# Side-chain chemistry of a minibinder against N-alpha-acetyltransferase 60

Exposed hydrophobic side chains and backbone carbonyls make different demands on a binder: the former suit nonpolar partners, while the latter need hydrogen-bond donors once water is displaced. The site studied here, on N-alpha-acetyltransferase 60 from Agaricineae, presented both where a helix runs into a loop. An 80-residue minibinder was mutated against it, with each variant built on and compared with the running best. All structures and binding outcomes were computational predictions, and none was measured.

Target sequence: MSRLDDILVQPLTSRDLPNVRDLHSKVLPVSYPPSFFLQLLVIPTRTCLIAYKRGHPKQPLGFISAAIQKPSVLKCLISGSSEDPPLVSSVPRDSDLSKPCLEILTLGVLPSYQQRGLARLLVQRMVDNLGGLCAMNSLVDGVLIYANVSTSNTQALTFYKRMGMVISSEVIKNLYRTLSYGSKDAYLVIGIL

Starting binder: NAALDKLIKKLKEMADSEKFSEENRELGKILLKQAEEMKKNPDDEDTKELLLEKLERFKEDNGEELAEYFQEIIELVIEI

A model of the two together, with the target as the first chain:
């Protein structure tokens, strides 16, 4: 019936930090410093949601962290450092680019729980959660969302395409300073959800 | 804004003081940066309300050791 009946999605708390840091290190190649997680707890424009199996609050199954960004951040990414055409062939309208947007900072699901729609659930819950920030975010026409995805992370790129997002035609060189595996280069992924 | 200047001073103390753990000093640095950003737009009530909400939740999660210190921070944010 529903593969997600037993899944609870909850905001990150201080008590979750050790297990959530551990899960990040297990499923993502980027090493995140302790300050990254502290920012998720206290910075107004940042949020982290954690998925748990009902009755197992010490075993996170997945996570999403996101930040509300000023319009100038995404505009810079789309324009790059040149006068060339934008990085993506299907660009949001200029009016969309004048609004705050949602950056997905991290998204991961424990391998044994993948292929159940949990990543999609986490994205949708983050969009719903940020709807409560109405003064900072107009949701009349959906939420402008973007992420940076390692060019070697084919699974994530496929996921975002299935969500209806568009992958940039150009690569952002050396976006990631340190990786334990995979490419330091990234695609920009953009959509309105 | 006198409350915001007091907040920045208090957070500098948190960021630099040996009486706080390394994690708490890092937290002080993070909040200090946030407070300095708020100084650029002190009338932004939405950011103020969100910061209060996050600080209250953090205080509840971290027990008694930091609770009084964070309550002082929260009271300063309210006065902004």
């Amino acid at each position: 019936m529903s593969r997600l009946d037993d899944i609870l999605v909850q905001p990150l708390t201080s008590r979750d930090l050790p297990n959530v840091r551990d899960l990040h290190s297990k499923v993502l190649p980027v090493s995140y410093p302790p300050s990254f997680f502290l920012q998720l707890l206290v910075i107004p424009t940042r949020t982290c949601l954690i998925a748990y199996k009902r009755g197992h609050p010490k075993q996170p199954l997945g996570f999403i962290s996101a930040a509300i960004q000023k319009p100038s951040v995404l505009k810079c990414l789309i324009s790059g450092s040149s006068e060339d055409p934008p990085l993506v062939s299907s660009v949001p309208r200029d009016s969309d680019l004048s609004k705050p947007c949602l950056e997905i900072l991290t998204l991961g699901v424990l391998p044994s729980y993948q292929q159940r729609g949990l990543a999609r659930l986490l994205v949708q819950r983050m969009v719903d959660n940020l709807g409560g920030l109405c003064a900072m975010n107009s949701l009349v026409d959906g939420v402008l969302i973007y992420a940076n995805v390692s060019t070697s992370n084919t699974q994530a790129l496929t996921f975002y395409k299935r969500m209806g997002m568009v992958i940039s035609s150009e690569v952002i060189k050396n976006l990631y300073r340190t990786l334990s595996y995979g490419s330091k280069d990234a695609y920009l992924v953009i959509g309105i959800l | 804004n006198a409350a915001l200047d007091k907040l920045i001073k208090k957070l500098k103390e948190m960021a630099d003081s040996e009486k706080f753990s390394e994690e708490n000093r890092e937290l002080g640095k993070i909040l200090l940066k946030q407070a300095e950003e708020m100084k650029k737009n002190p009338d932004d009530e939405d950011t103020k309300e969100l910061l209060l909400e996050k600080l209250e939740r953090f205080k509840e999660d971290n027990g008694e050791e930091l609770a009084e210190y964070f309550q002082e921070i929260i009271e300063l944010v309210i006065e902004i």

In the starting model, the binder's second helix lay along the target's Ser35, Leu38, Gln39, Val42, Ile43 and Pro44. From its third helix, Lys54 hydrogen-bonded to the backbone of target Leu40, Ile43 and Arg46, flanked by the nonpolar Leu50, Leu51 and Phe58. At the edge, binder Asp61 formed a salt bridge with target Arg15, and binder Asn62 hydrogen-bonded to target Ser14. All mutations below are in the binder.

## Leu31Val and Lys54Ile

Combining Leu31Val with Lys54Ile made the modelled interaction much weaker, and no reliable bound arrangement emerged. Leu31 had rested against target Val42, and valine has less reach. Isoleucine cannot donate the side-chain hydrogen bonds that Lys54 made to the target backbone. Either loss could have been responsible.

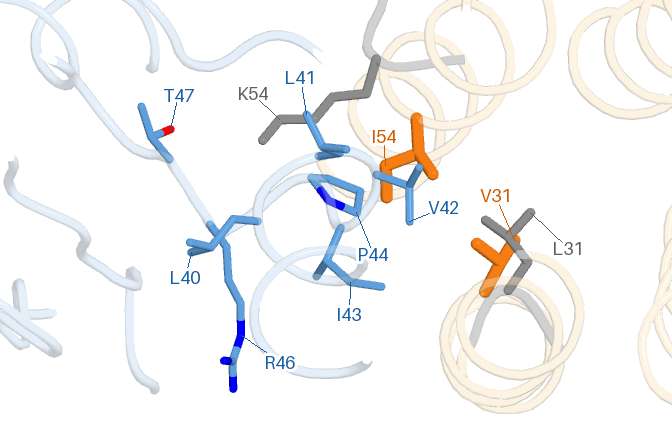
Lys54Ile and Leu31Val overlaid on the earlier pose, with old side chains gray, new ones orange, and target residues, including Leu40 to Pro44 and Arg46, blue. Here and below, any dashes link polar atoms that lie close in one sampled model; the text goes by what most predictions agree on, which may be fewer bonds.

## Asp46Val and Leu52Ile

The variant carrying Asp46Val and Leu52Ile, both in the third helix, came out ahead in the prediction and became the running best. Asp46 had made no lasting target contact, whereas Val46 grazed target Leu133. Position 52 stayed clear of the target with either residue. Replacing a charge near a leucine may have helped, but the contact was marginal and neither mutation was tested alone.

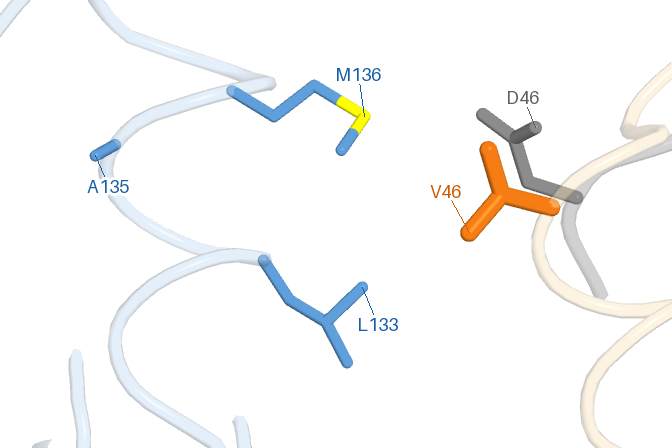
Asp46Val beside target Leu133, Ala135 and Met136.

## Leu50Phe and Phe58Glu

With Leu50Phe and Phe58Glu, the design fell far behind in the prediction and could not be placed dependably. Leu50 had lain against target Pro44 and Leu133, and Phe58 had covered target Leu41 and Val42. A carboxylate is a poor substitute for an aromatic ring on such a nonpolar patch, although crowding at position 50 may also have contributed.

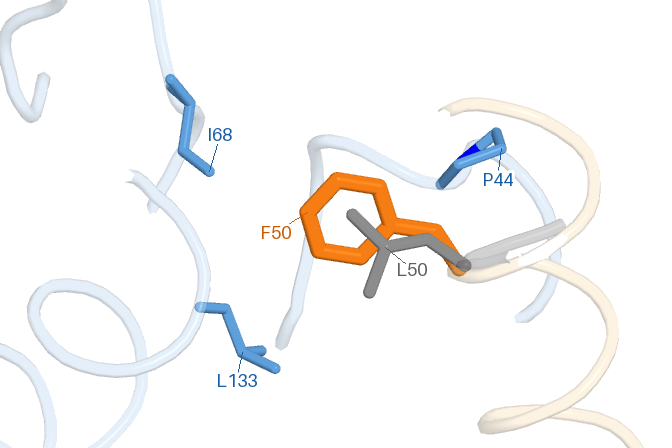
Leu50Phe among target Pro44, Ile68 and Leu133.

## Leu66Val

Leu66Val left the modelled interaction essentially unchanged and was not retained. This position in the fourth helix made no persistent target contact before or after, which probably explains the tolerance of a smaller side chain.

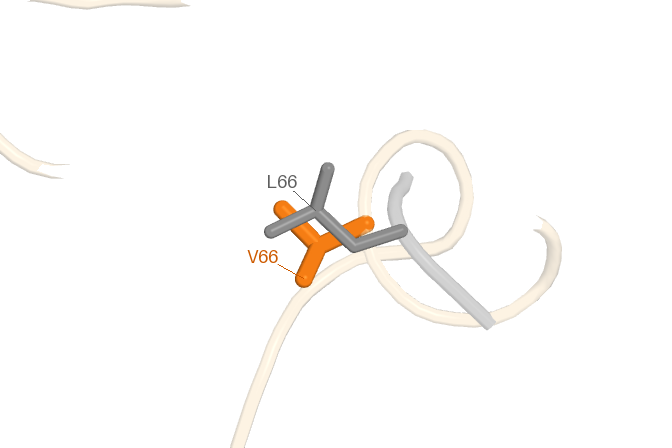
Leu66Val, with no target residue near enough to be drawn.

## Glu26Phe

On its own, Glu26Phe greatly weakened the modelled interaction and left the binding mode unresolved. Glu26, in the second helix, had leaned on target Ser35 and Leu38. A flexible glutamate can offer its methylenes to a leucine while keeping its charge in water, and a rigid ring may not have fitted the same space.

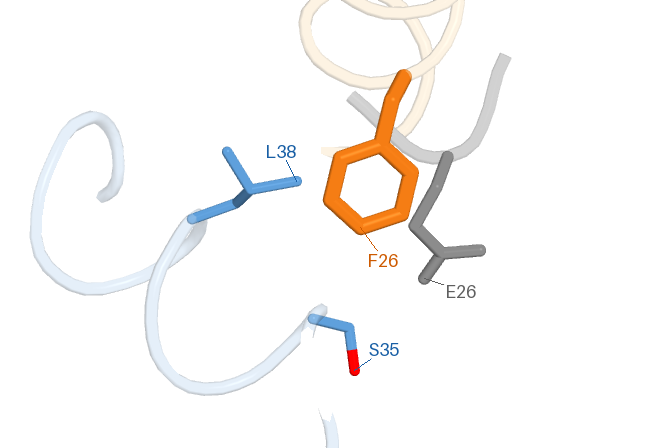
Glu26Phe next to target Ser35 and Leu38.

## Ile30Asp and Gln34Tyr

Ile30Asp together with Gln34Tyr came out far behind in the prediction, with no credible complex. Ile30 had nestled among target Ser35, Leu38, Gln39 and Ile43, while Gln34, a helical turn away, met target Ile43 and Pro44. Aspartate would bring charge into a largely nonpolar contact and tyrosine would add bulk, but their effects could not be separated.

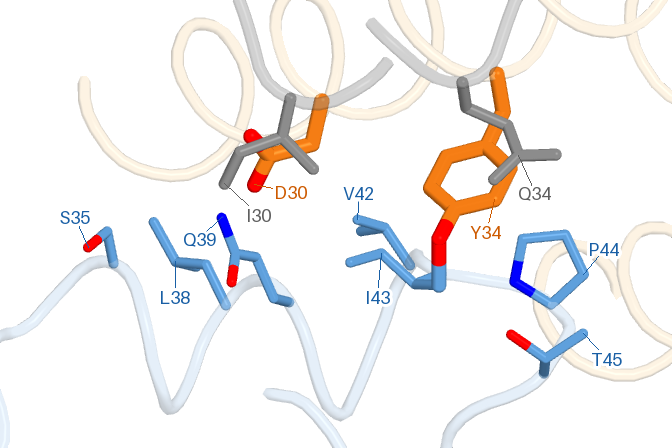
Ile30Asp and Gln34Tyr facing target Ser35, Leu38, Gln39, Ile43 and Pro44.

## Ile30Tyr

The single mutation Ile30Tyr also made the modelled interaction much weaker, again without a trustworthy pose. Tyrosine has ample nonpolar surface, but it is longer and flatter than isoleucine. Together with the aspartate variant, this suggested that the space between target Leu38 and Ile43 suited a compact aliphatic side chain.

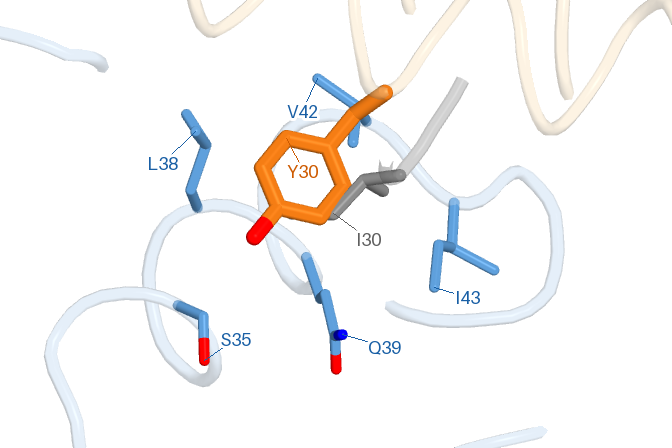
Ile30Tyr against target Ser35, Leu38, Gln39, Val42 and Ile43.

## Lys54Tyr and Asp61Gln

Pairing Lys54Tyr with Asp61Gln put the design far behind in the prediction, and it found no well-defined position on the target. In the running best, Asp61 only brushed target Thr13 and Ser14, while Lys54 retained its backbone hydrogen bonds. The lysine was thus the likelier loss, since a tyrosine hydroxyl cannot reproduce an ammonium group's ability to engage several carbonyls at once.

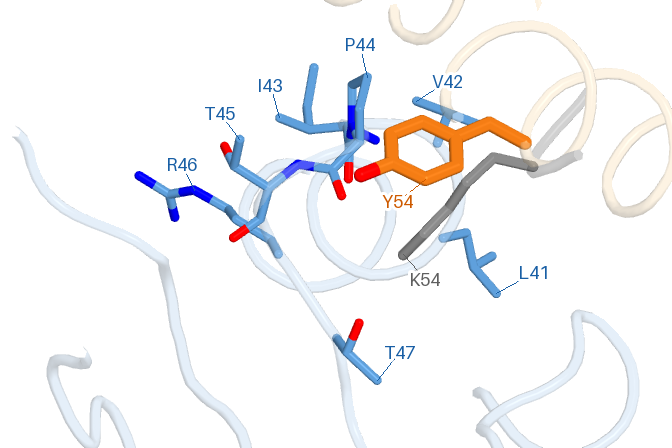
Lys54Tyr superimposed on the earlier pose, near target Leu41 to Thr47.

## Leu27Arg and Lys54Ser

The modelled interaction became far weaker with Leu27Arg and Lys54Ser, and no convincing pose remained. Arginine put a charge where Leu27 had met target Val42. Serine was probably too short to replace either the hydrogen bonds of Lys54 or its packing against target Val42 and Ile43. Every lysine replacement fared badly, though each came with another mutation.

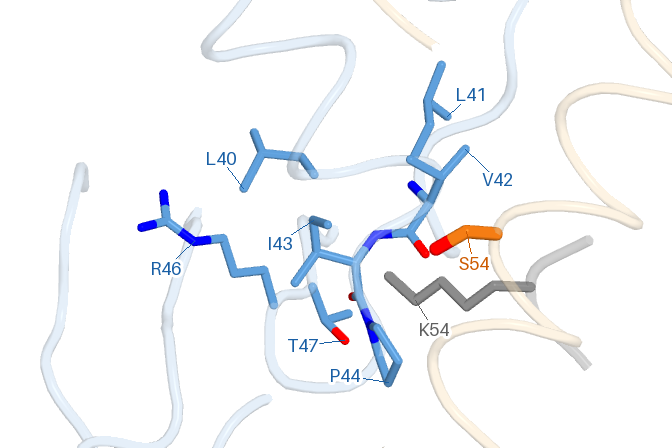
Lys54Ser laid onto the earlier pose, with target Leu40 to Pro44, Arg46 and Thr47.

## Thr47Ser and Glu60Lys

Thr47Ser and Glu60Lys, both in the third helix, together fell well behind in the prediction. Thr47 had pressed against target Pro44, whereas Ser47, lacking the methyl group, only skimmed Pro44 and Thr45. Glu60 had had no regular partner, but Lys60 came just within reach of target Arg15. Looser packing, repulsion between positive charges, or both could explain the decline.

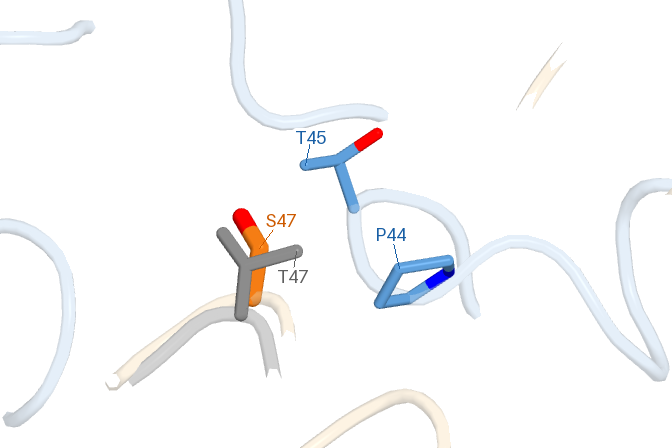
Thr47Ser beside target Pro44 and Thr45.

## Glu23Ile

Glu23Ile came out about level in the prediction, so the running best stood. Both side chains lay against target Leu38 from the second helix. The added hydrophobicity brought no evident benefit, perhaps because this contact was peripheral.

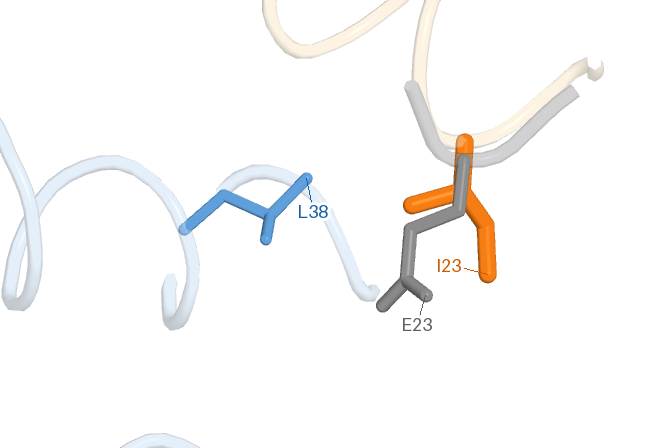
Glu23Ile alongside target Leu38.

## Glu37Asp and Asp61Tyr

Introducing Glu37Asp and Asp61Tyr sharply weakened the modelled interaction and left the binder's placement uncertain. Glu37 had made glancing contact with target Lys70, as had Asp61 with target Thr13 and Ser14. Such faint contacts did not explain so large a change, although a shortened acid or a bulky ring at the polar rim might have been unfavorable.

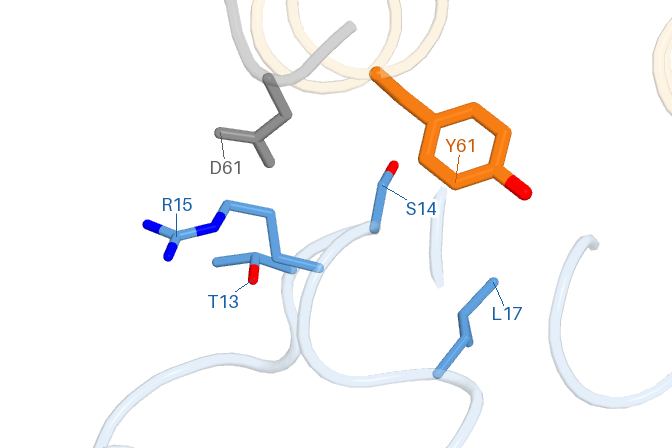
Asp61Tyr overlaid on the earlier pose, near target Thr13, Ser14, Arg15 and Leu17.

## Gln34Met

Gln34Met alone came out far behind in the prediction. Glutamine had contacted both Ile43 and Pro44 of the target, while methionine kept only Pro44. As the tyrosine variant had hinted, glutamine's particular shape or polarity may have suited this loop better than added nonpolar surface, although no hydrogen bond to the target was seen.

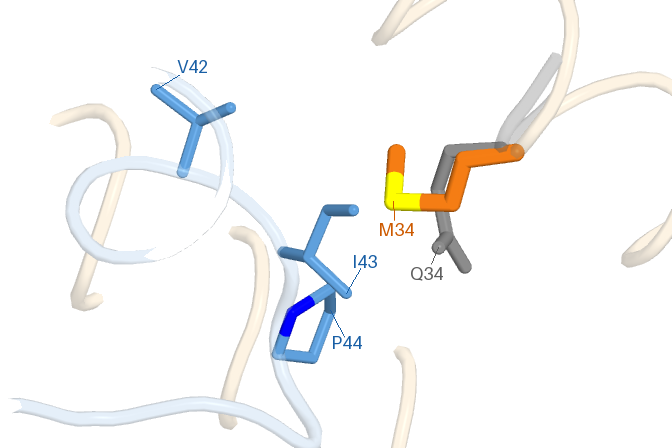
Gln34Met near target Val42, Ile43 and Pro44.

## Leu27Asp and Glu37Ser

Under Leu27Asp and Glu37Ser, the modelled interaction was much weaker and no dependable complex formed. Aspartate replaced the leucine that had covered target Val42, while serine removed the acid near target Lys70. Variants with either charge at position 27 had now fared poorly, consistent with a need for nonpolar packing, though neither isolated that position.

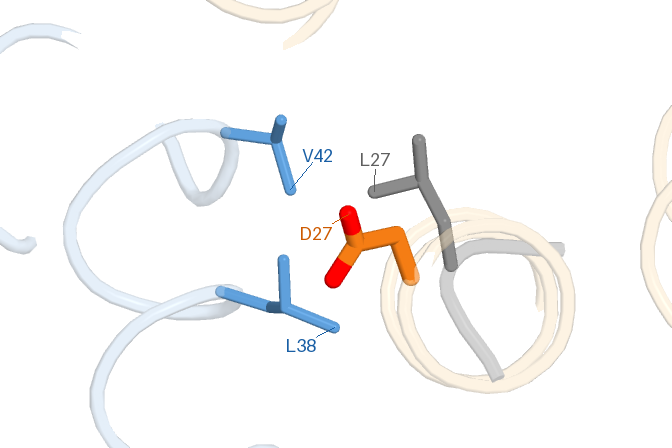
Leu27Asp superimposed on the earlier pose, facing target Leu38 and Val42.

## Leu50Gln

Leu50Gln made little difference to the modelled interaction and was not carried forward. Glutamine preserved the leucine's contacts with target Pro44 and Leu133, suggesting that a medium-sized side chain sufficed here even with a polar tip. Whether phenylalanine could also fit remained open.

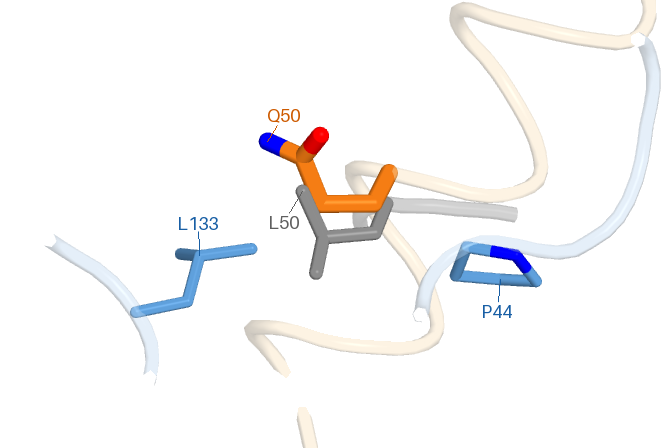
Leu50Gln by target Pro44 and Leu133.

## Leu51Phe

With Leu51Phe, the modelled interaction grew stronger, and the variant became the running best. Like the leucine, Phe51 packed from the third helix against target Pro44. Aromatic faces pair well with proline rings, which may account for the gain. It came even though binder Glu23 and Glu26 both lost contact with target Leu38.

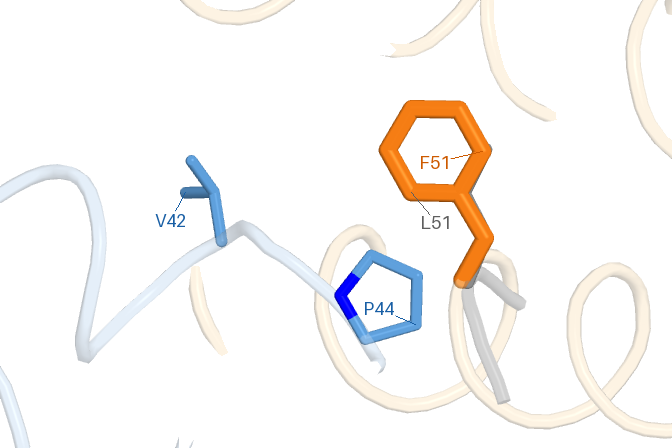
Leu51Phe beside target Val42 and Pro44.

## The resulting design

The best design overall carried Asp46Val, Leu52Ile and Leu51Phe. It came out ahead of the starting binder in the prediction, with a confidently modelled interface.

Final binder: NAALDKLIKKLKEMADSEKFSEENRELGKILLKQAEEMKKNPDDEVTKELFIEKLERFKEDNGEELAEYFQEIIELVIEI

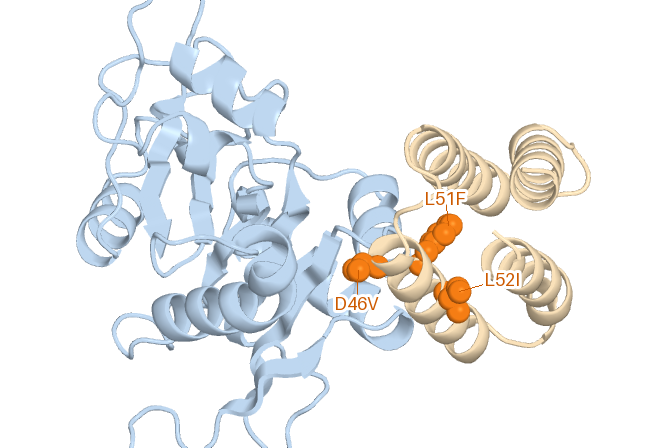
The final complex, with the target pale blue, the binder pale orange and side chains that differ from the start shown as orange spheres.

## What this target wants from a binder

The predictions favored nonpolar coverage of the target's helix and adjoining loop: a compact isoleucine at binder position 30 against Leu38 and Ile43, leucines at 27 and 31 against Val42, and phenylalanine at 58 over Leu41 and Val42. Amid this packing, they favored lysine at 54 to hydrogen-bond to the target backbone. The evidence for positions 27, 31, 54 and 58 came from modelled contacts and paired mutations only.

Around target Pro44, the preferred binder residues were phenylalanine at 51, glutamine at 34 and, less certainly, threonine at 47, while position 50 accepted leucine or glutamine. Val46 and Ile52 were favored as a pair. At the polar rim, the final model showed a salt bridge from binder Glu37 to target Lys70 and a hydrogen bond from binder Asn62 to target Ser14.

The predictions argued against aromatic bulk at binder positions 26 and 30 and methionine at 34. More tentatively, they disfavored replacing Lys54, placing charges against the nonpolar patch, or adding positive charge near target Arg15. Greater hydrophobicity alone was no reliable guide, and the favored side chains appeared to be those that also matched the local shape of the target.